User: The target is a DUF1653 domain-containing protein from Betaproteobacteria.

Target sequence: MLTAPARRFRHYKGGLYELVCEATLEADLSTMIVYRAADGSVWCRPAAVFFELIEVDGVKVQRFTPLD

Starting nanobody, numbered sequentially along the chain: EVQLVESGGGLVQPGGSLRLSCAASGFSMWQYIISWVRQAPGKGLEWIGRILGGVSIKYNPSLKSLVTISRDNSKNTLYLQMNSLRAEDTATYYCARAPLSVPVGAVENGSGFDYWGQGTTVTVSS

Computed backbone of the complex, before any changes:
């Protein structure tokens, strides 16, 4: 059974994160990605920002790169 | 040019299984919501499930036991595995794309899509 979507990510600055869940922001119904840092802290940001490409030293990379 | 191309449809017997493919070109699935949707003859559209950002999957609860969405990271391709098929699963199956800024609730109600594939037909019959 395949299966689980990618659950671990590398942030472009090197940190490792785990997907926790999707959430809906009640204020405007936007989709939020909830994720956990290595120290156990839990964060969220809009899906459009979480999955975006960013430019680092002239090269476009994923803000969060899937490790699976 | 943005394209979504479904394939894998055909004739299958009741109780059988089938895997559909949705190949994307002109964009990366990692930056969108991609849904599987079907339309049975003479019926409206029925949302099957979607993948958000290439990683987070949700299903129509009434179909969840029958279907599995997966992807091939190297091929920009999404799959729909269907099992234990019945005559009522006869339909044209589409994949459709929505921007990540579209609320997932809209996608799950069949709205917000900016591109559709042409569909692949599944017929479940003896």
């Amino acid at each position: 059974m395949l299966t689980a979507p990618a659950r671990r990510f590398r942030h472009y600055k090197g940190g490792l994160y785990e997907l926790v869940c999707e959430a809906t922001l009640e204020a405007d119904l936007s989709t939020m990605i909830v994720y956990r840092a290595a120290d156990g802290s839990v964060w969220c940001r809009p899906a459009a920002v979480f999955f975006e490409l960013i430019e680092v030293d002239g090269v476009k990379v994923q803000r969060f790169t899937p490790l699976d | 040019e943005v394209q979504l191309v479904e394939s894998g449809g055909g004739l299958v017997q009741p109780g059988g299984s089938l895997r559909l493919s949705c190949a994307a070109s002109g964009f990366s699935m990692w930056q969108y919501i991609i849904s599987w949707v079907r339309q049975a003859p003479g019926k409206g559209l029925e949302w099957i499930g979607r993948i958000l950002g290439g990683v987070s999957i949700k299903y129509n609860p009434s179909l969840k036991s029958l279907v599995t969405i997966s992807r091939d990271n190297s091929k920009n391709t999404l799959y729909l595995q269907m099992n234990s098929l019945r005559a009522e699963d006869t339909a044209t199956y589409y994949c459709a794309r929505a921007p990540l800024s579209v609320p997932v609730g809209a996608v799950e109600n069949g709205s917000g899509f900016d591109y559709w594939g042409q569909g692949t037909t599944v017929t479940v019959s003896s």

Expert: All structures and binding outcomes here are computed predictions rather than measurements.

User: What does W30N do in the binder's CDR1?

Expert: Predicted affinity increases. Trp30 rests against target Pro66, whereas Asn30 hydrogen-bonds to target Gln62. Binder Gln31 also gains a hydrogen bond to the backbone of target Phe51, and binder Val55 meets target Arg7. A small amide seems to suit this polar spot, and W30N enters the baseline.

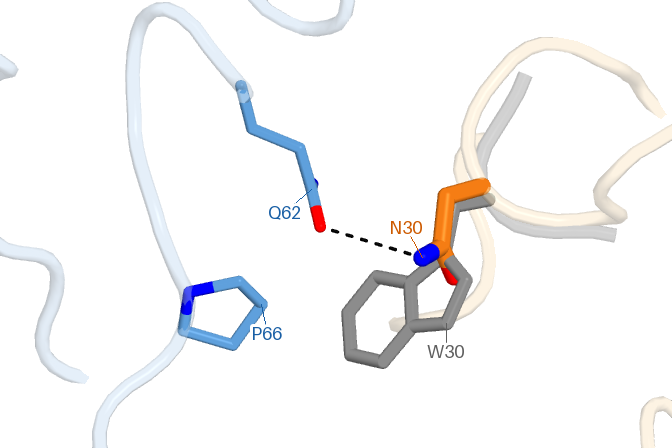
W30N beside target Gln62 and Pro66, with the old side chain gray, the new one orange and target residues blue. In every panel, a dashed line is a polar contact in that particular model; some don't hold up in repeat predictions, and the text doesn't count them.

User: And S28T+G53V, in CDR1 and CDR2?

Expert: The pair scores far below the baseline. Binder position 28 has no stable contact either way, and Val53 only grazes target Phe51 and Pro66. Binder Val55 gains target Leu19 and Ile33, but Asn30 loses its packing against target Gln62, and Gln31 and Leu52 lose contacts with target Phe51. Replacing glycine may distort the loop, though neither change is isolated.

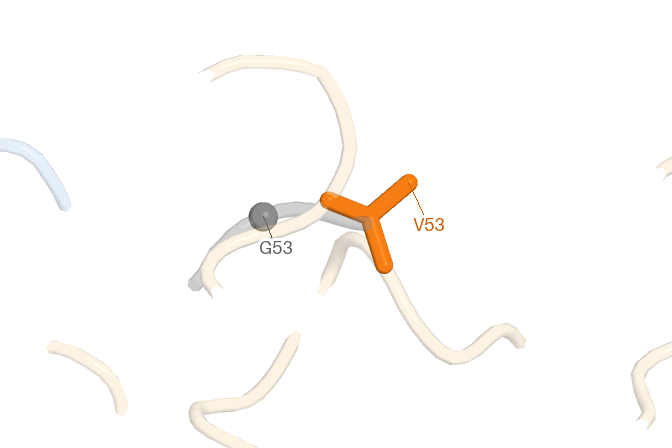
G53V, with the old binder laid onto the new pose and no target residue close enough to draw.

User: What about S56L in CDR2?

Expert: It is expected to help. Ser56 hydrogen-bonds to target Glu22; leucine gives up that bond but lies against target Leu19, Glu22 and Phe51. Covering this largely nonpolar patch probably outweighs the lost bond. The baseline becomes W30N+S56L.

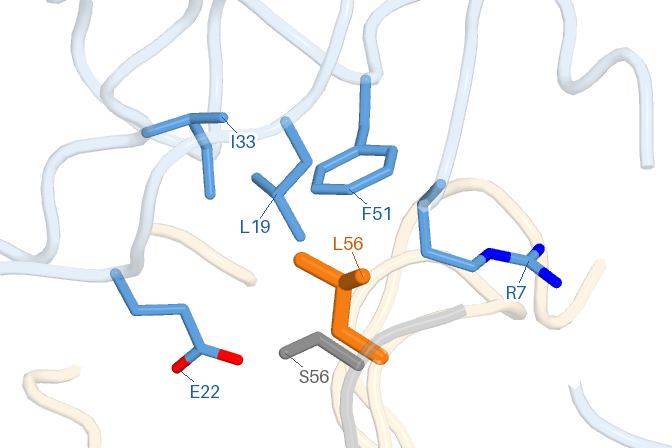
S56L among target Arg7, Leu19, Glu22, Ile33 and Phe51.

User: How does G53V+K58R fare, both in CDR2?

Expert: Predicted affinity decreases sharply. Where the old residues make only glancing contact, Val53 presses on target Phe51 and Arg58 forms a salt bridge with target Glu22. However, binder Val55 leaves target Phe9 and Phe51, and Leu56 leaves target Leu19. The new contacts apparently cannot repay that lost hydrophobic packing.

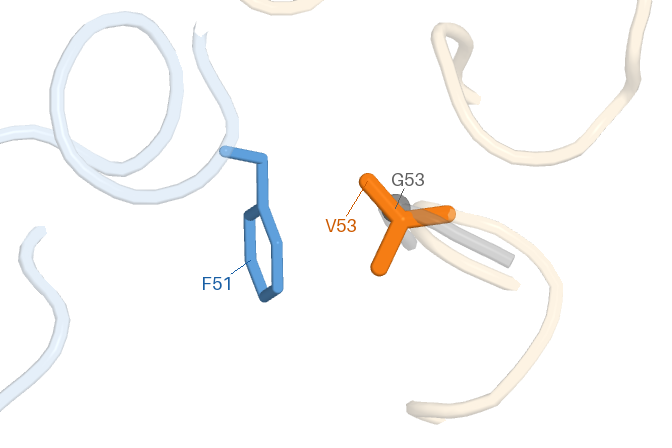
G53V next to target Phe51.

User: What happens with N30H?

Expert: This is a poorer predicted binder. Histidine still touches target Gln62 but lacks asparagine's hydrogen bond to it, and binder Gln31 loses its bond to the target backbone. The ring may present its polar atoms at the wrong angle.

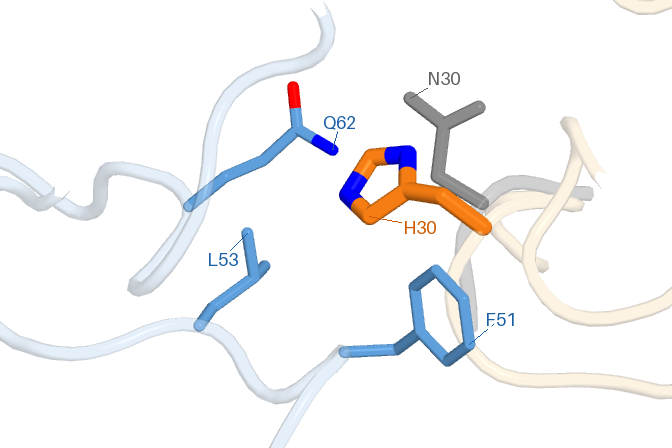
N30H with target Phe51, Leu53 and Gln62.

User: And L52I in CDR2?

Expert: It scores below the baseline. Both isomers sit against target Phe51, so the contacts do not explain the difference.

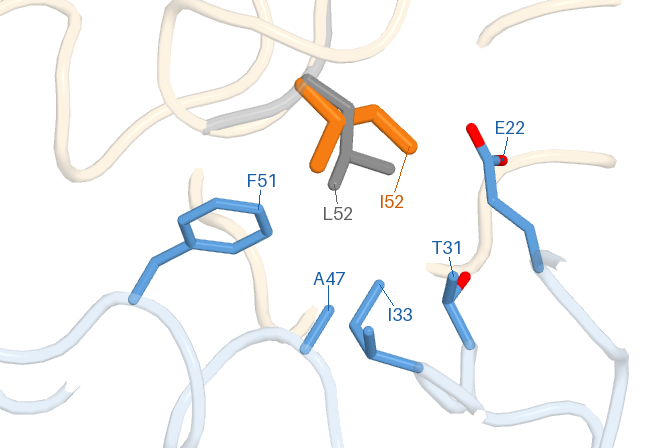
L52I amid target Glu22, Thr31, Ile33, Ala47 and Phe51.

User: What does V55I+L100M do across CDR2 and CDR3?

Expert: Predicted affinity is essentially unchanged, so the baseline stays. Ile55 keeps target Arg7, Phe9 and Phe51, drops Pro66 and adds a backbone hydrogen bond to Arg7. Met100, like leucine, covers target Ala47, Ala48 and Phe51. Elsewhere, binder Val104 trades target Thr31 for a backbone bond with Leu29, binder Leu52 picks up Thr31, and Leu56 loses target Leu19. Gains and losses may cancel.

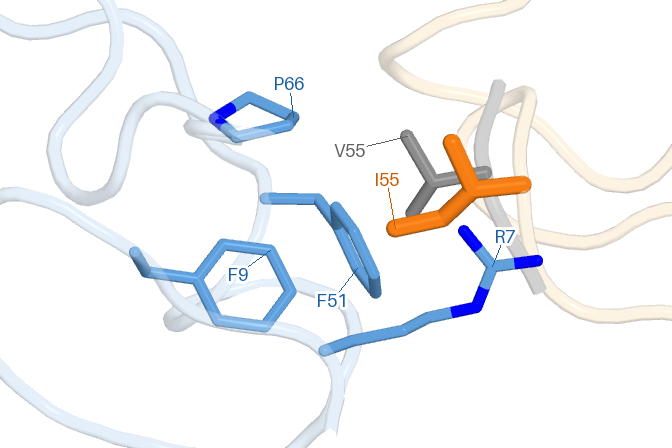
V55I with target Arg7, Phe9, Phe51 and Pro66.

User: How about S101T+V104N in CDR3?

Expert: Together they are expected to enhance affinity, and both join the baseline. Thr101, like serine, just brushes target Ala48. Asn104 gives up valine's packing and backbone hydrogen bond with target Thr31, only skimming it and Glu22, while binder Leu56 loses target Leu19. These contacts do not account for the gain, and neither change can be credited alone.

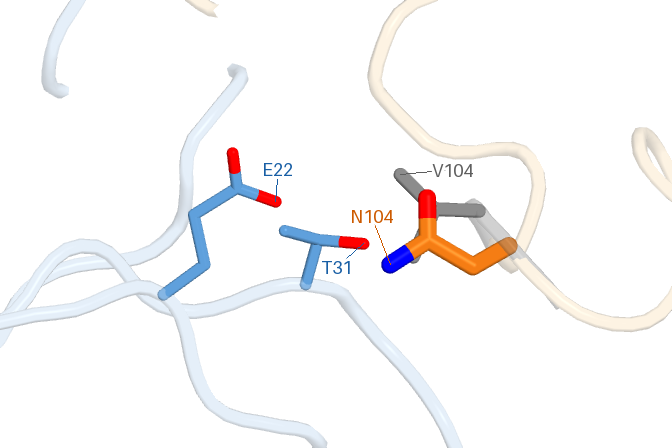
V104N near target Glu22 and Thr31.

User: What about L100P in the same loop?

Expert: That is expected to hurt. Leu100 spans Ala47, Ala48 and Phe51 on a target helix, while proline reaches only Ala48. Binder Leu52 picks up Ala47, but proline is probably too short or too rigid to replace leucine.

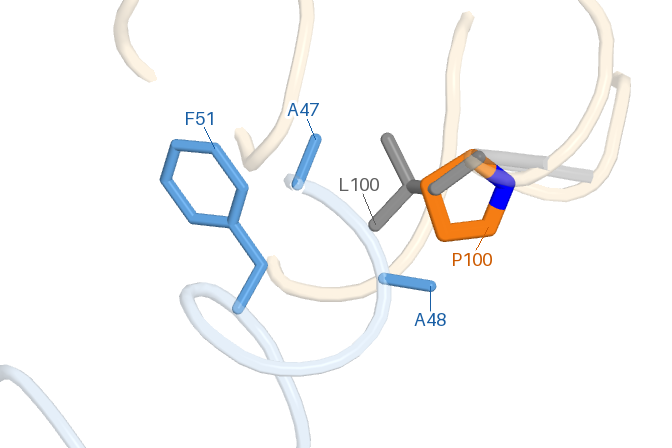
L100P against target Ala47, Ala48 and Phe51.

User: How does the step with S28T+L56A turn out?

Expert: It gives a much poorer predicted binder. Position 28 still has no lasting contact. Leu56 lies against target Glu22 and Phe51, whereas alanine scarcely reaches Glu22, and the binder shifts on the target. Lost bulk at 56 is the likelier cause, though the changes come together.

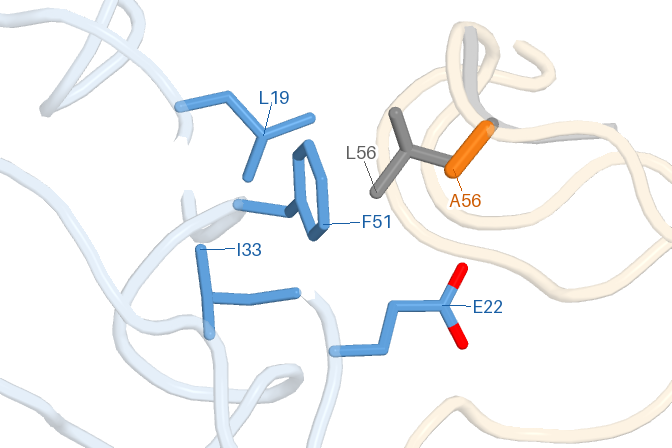
L56A with target Leu19, Glu22, Ile33 and Phe51.

User: And L52W?

Expert: Predicted affinity decreases steeply. Leu52 nestles against target Phe51, but with tryptophan the binder cannot be placed reliably. The large indole may not fit.

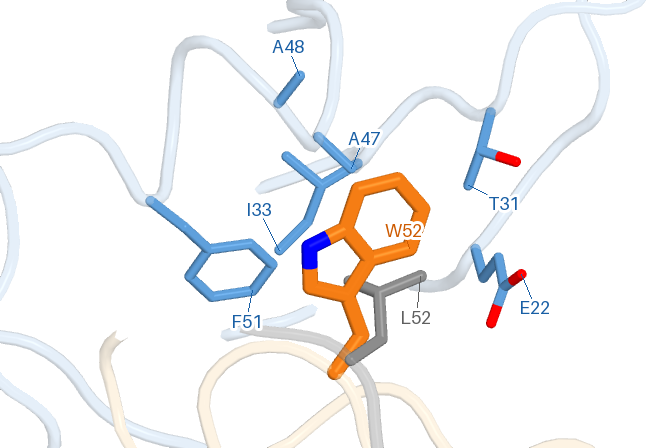
L52W with target Glu22, Thr31, Ile33, Ala47, Ala48 and Phe51.

User: What does L52I do on the current baseline?

Expert: Here it scores far below the baseline, a larger drop than before. Contact with target Phe51 again survives, leaving the cause unclear. Isoleucine branches closer to the backbone, which might strain the loop.

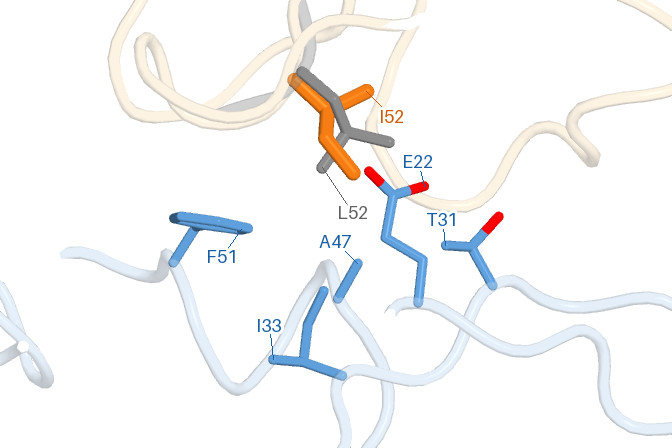
L52I surrounded by target Glu22, Thr31, Ile33, Ala47 and Phe51.

User: What about Q31F in CDR1?

Expert: It is expected to reduce affinity greatly. Phenylalanine keeps target Leu53 and leans on Phe51, but its side chain cannot make glutamine's hydrogen bond to the Phe51 backbone. Binder Asn30 also loses target Gln62 entirely, suggesting that the two amides support each other.

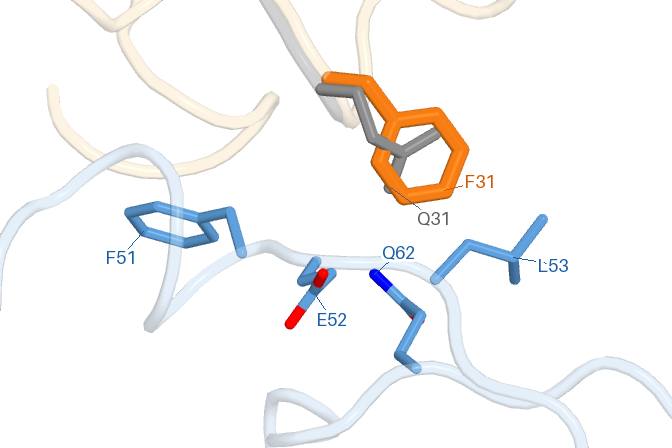
Q31F beside target Phe51, Glu52, Leu53 and Gln62.

User: And L52I+G53Q?

Expert: This pair is a far poorer predicted binder. In the baseline, Leu52 contacts target Phe51 and Gly53 grazes it; the variant has no trustworthy placement to compare. L52I alone already scores far lower, so glutamine's share is unknown.

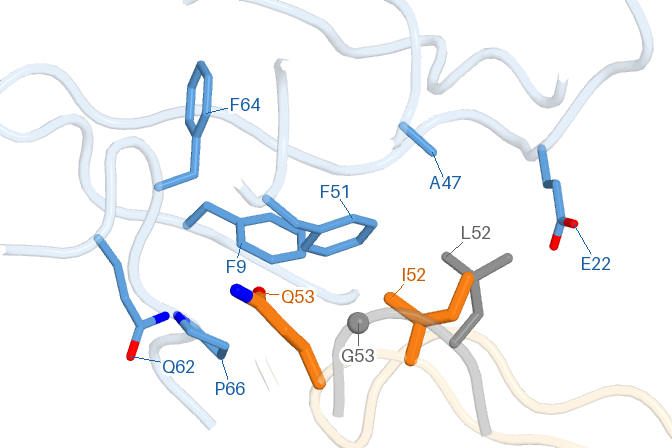
L52I+G53Q with target residues including Phe9, Glu22, Phe51 and Phe64.

User: How does L56F do?

Expert: Predicted affinity decreases. The ring keeps target Glu22 and Phe51 and adds Leu19, Cys21 and Ile33, but binder Val55 loses target Pro66. The extra bulk may displace its neighbor, so touching more of the target need not mean fitting better.

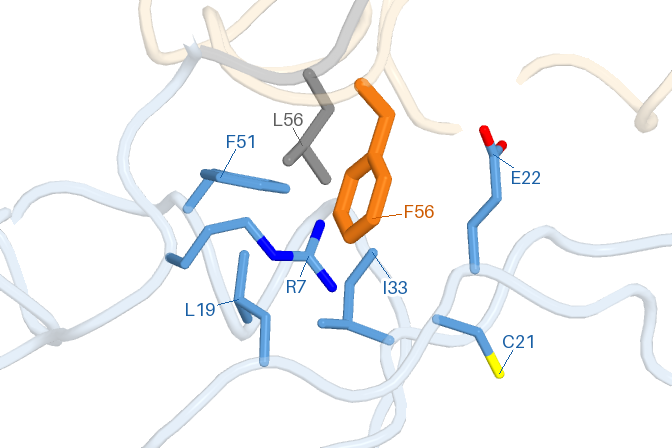
L56F among target Arg7, Leu19, Cys21, Glu22, Ile33 and Phe51.

User: What about G54A+K58R in CDR2?

Expert: The combination is expected to hurt. Neither glycine nor alanine at 54 holds a target contact, and Arg58 merely brushes target Glu22, where Lys58 has no stable partner. The contacts offer no explanation, though the loop may need glycine's flexibility.

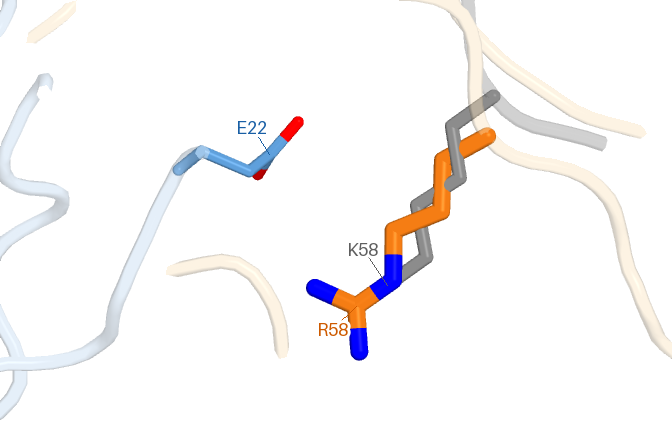
K58R near target Glu22.

User: Which design ranks highest overall?

Expert: W30N+S56L+S101T+V104N is a far better predicted binder than the start, with a confidently modelled interface.

Its sequence: EVQLVESGGGLVQPGGSLRLSCAASGFSMNQYIISWVRQAPGKGLEWIGRILGGVLIKYNPSLKSLVTISRDNSKNTLYLQMNSLRAEDTATYYCARAPLTVPNGAVENGSGFDYWGQGTTVTVSS

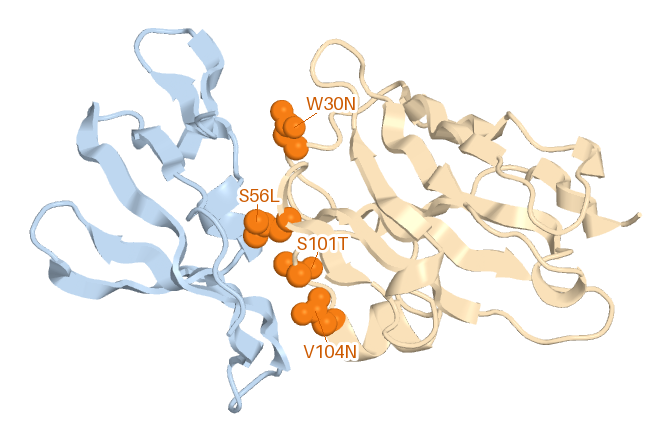
The final complex, with the target pale blue, the binder pale orange and side chains that differ from the start as orange spheres.

User: What does this target want from a binder?

Expert: The predictions favor medium-sized aliphatic side chains around target Phe51. Binder Leu52 sits against it, Val55 also covers target Arg7, Phe9 and Pro66, Leu56 reaches target Glu22, and Leu100 extends over target Ala47 and Ala48. Binder Pro103 adds contact with target Leu29.

They also favor polar anchors: binder Asn30 bonded to target Gln62, Gln31 to the target Phe51 backbone, and Arg50 in a salt bridge with target Glu22, though Arg50 is never varied. Thr101 with Asn104 is favored as a pair, and Ile55 with Met100 is tolerated.

The predictions disfavor aromatic rings at binder positions 30, 31, 52 and 56, isoleucine at 52, small residues at 56 and proline at 100. Keeping Gly53 and Gly54 looks prudent, although their replacements appear only alongside other changes.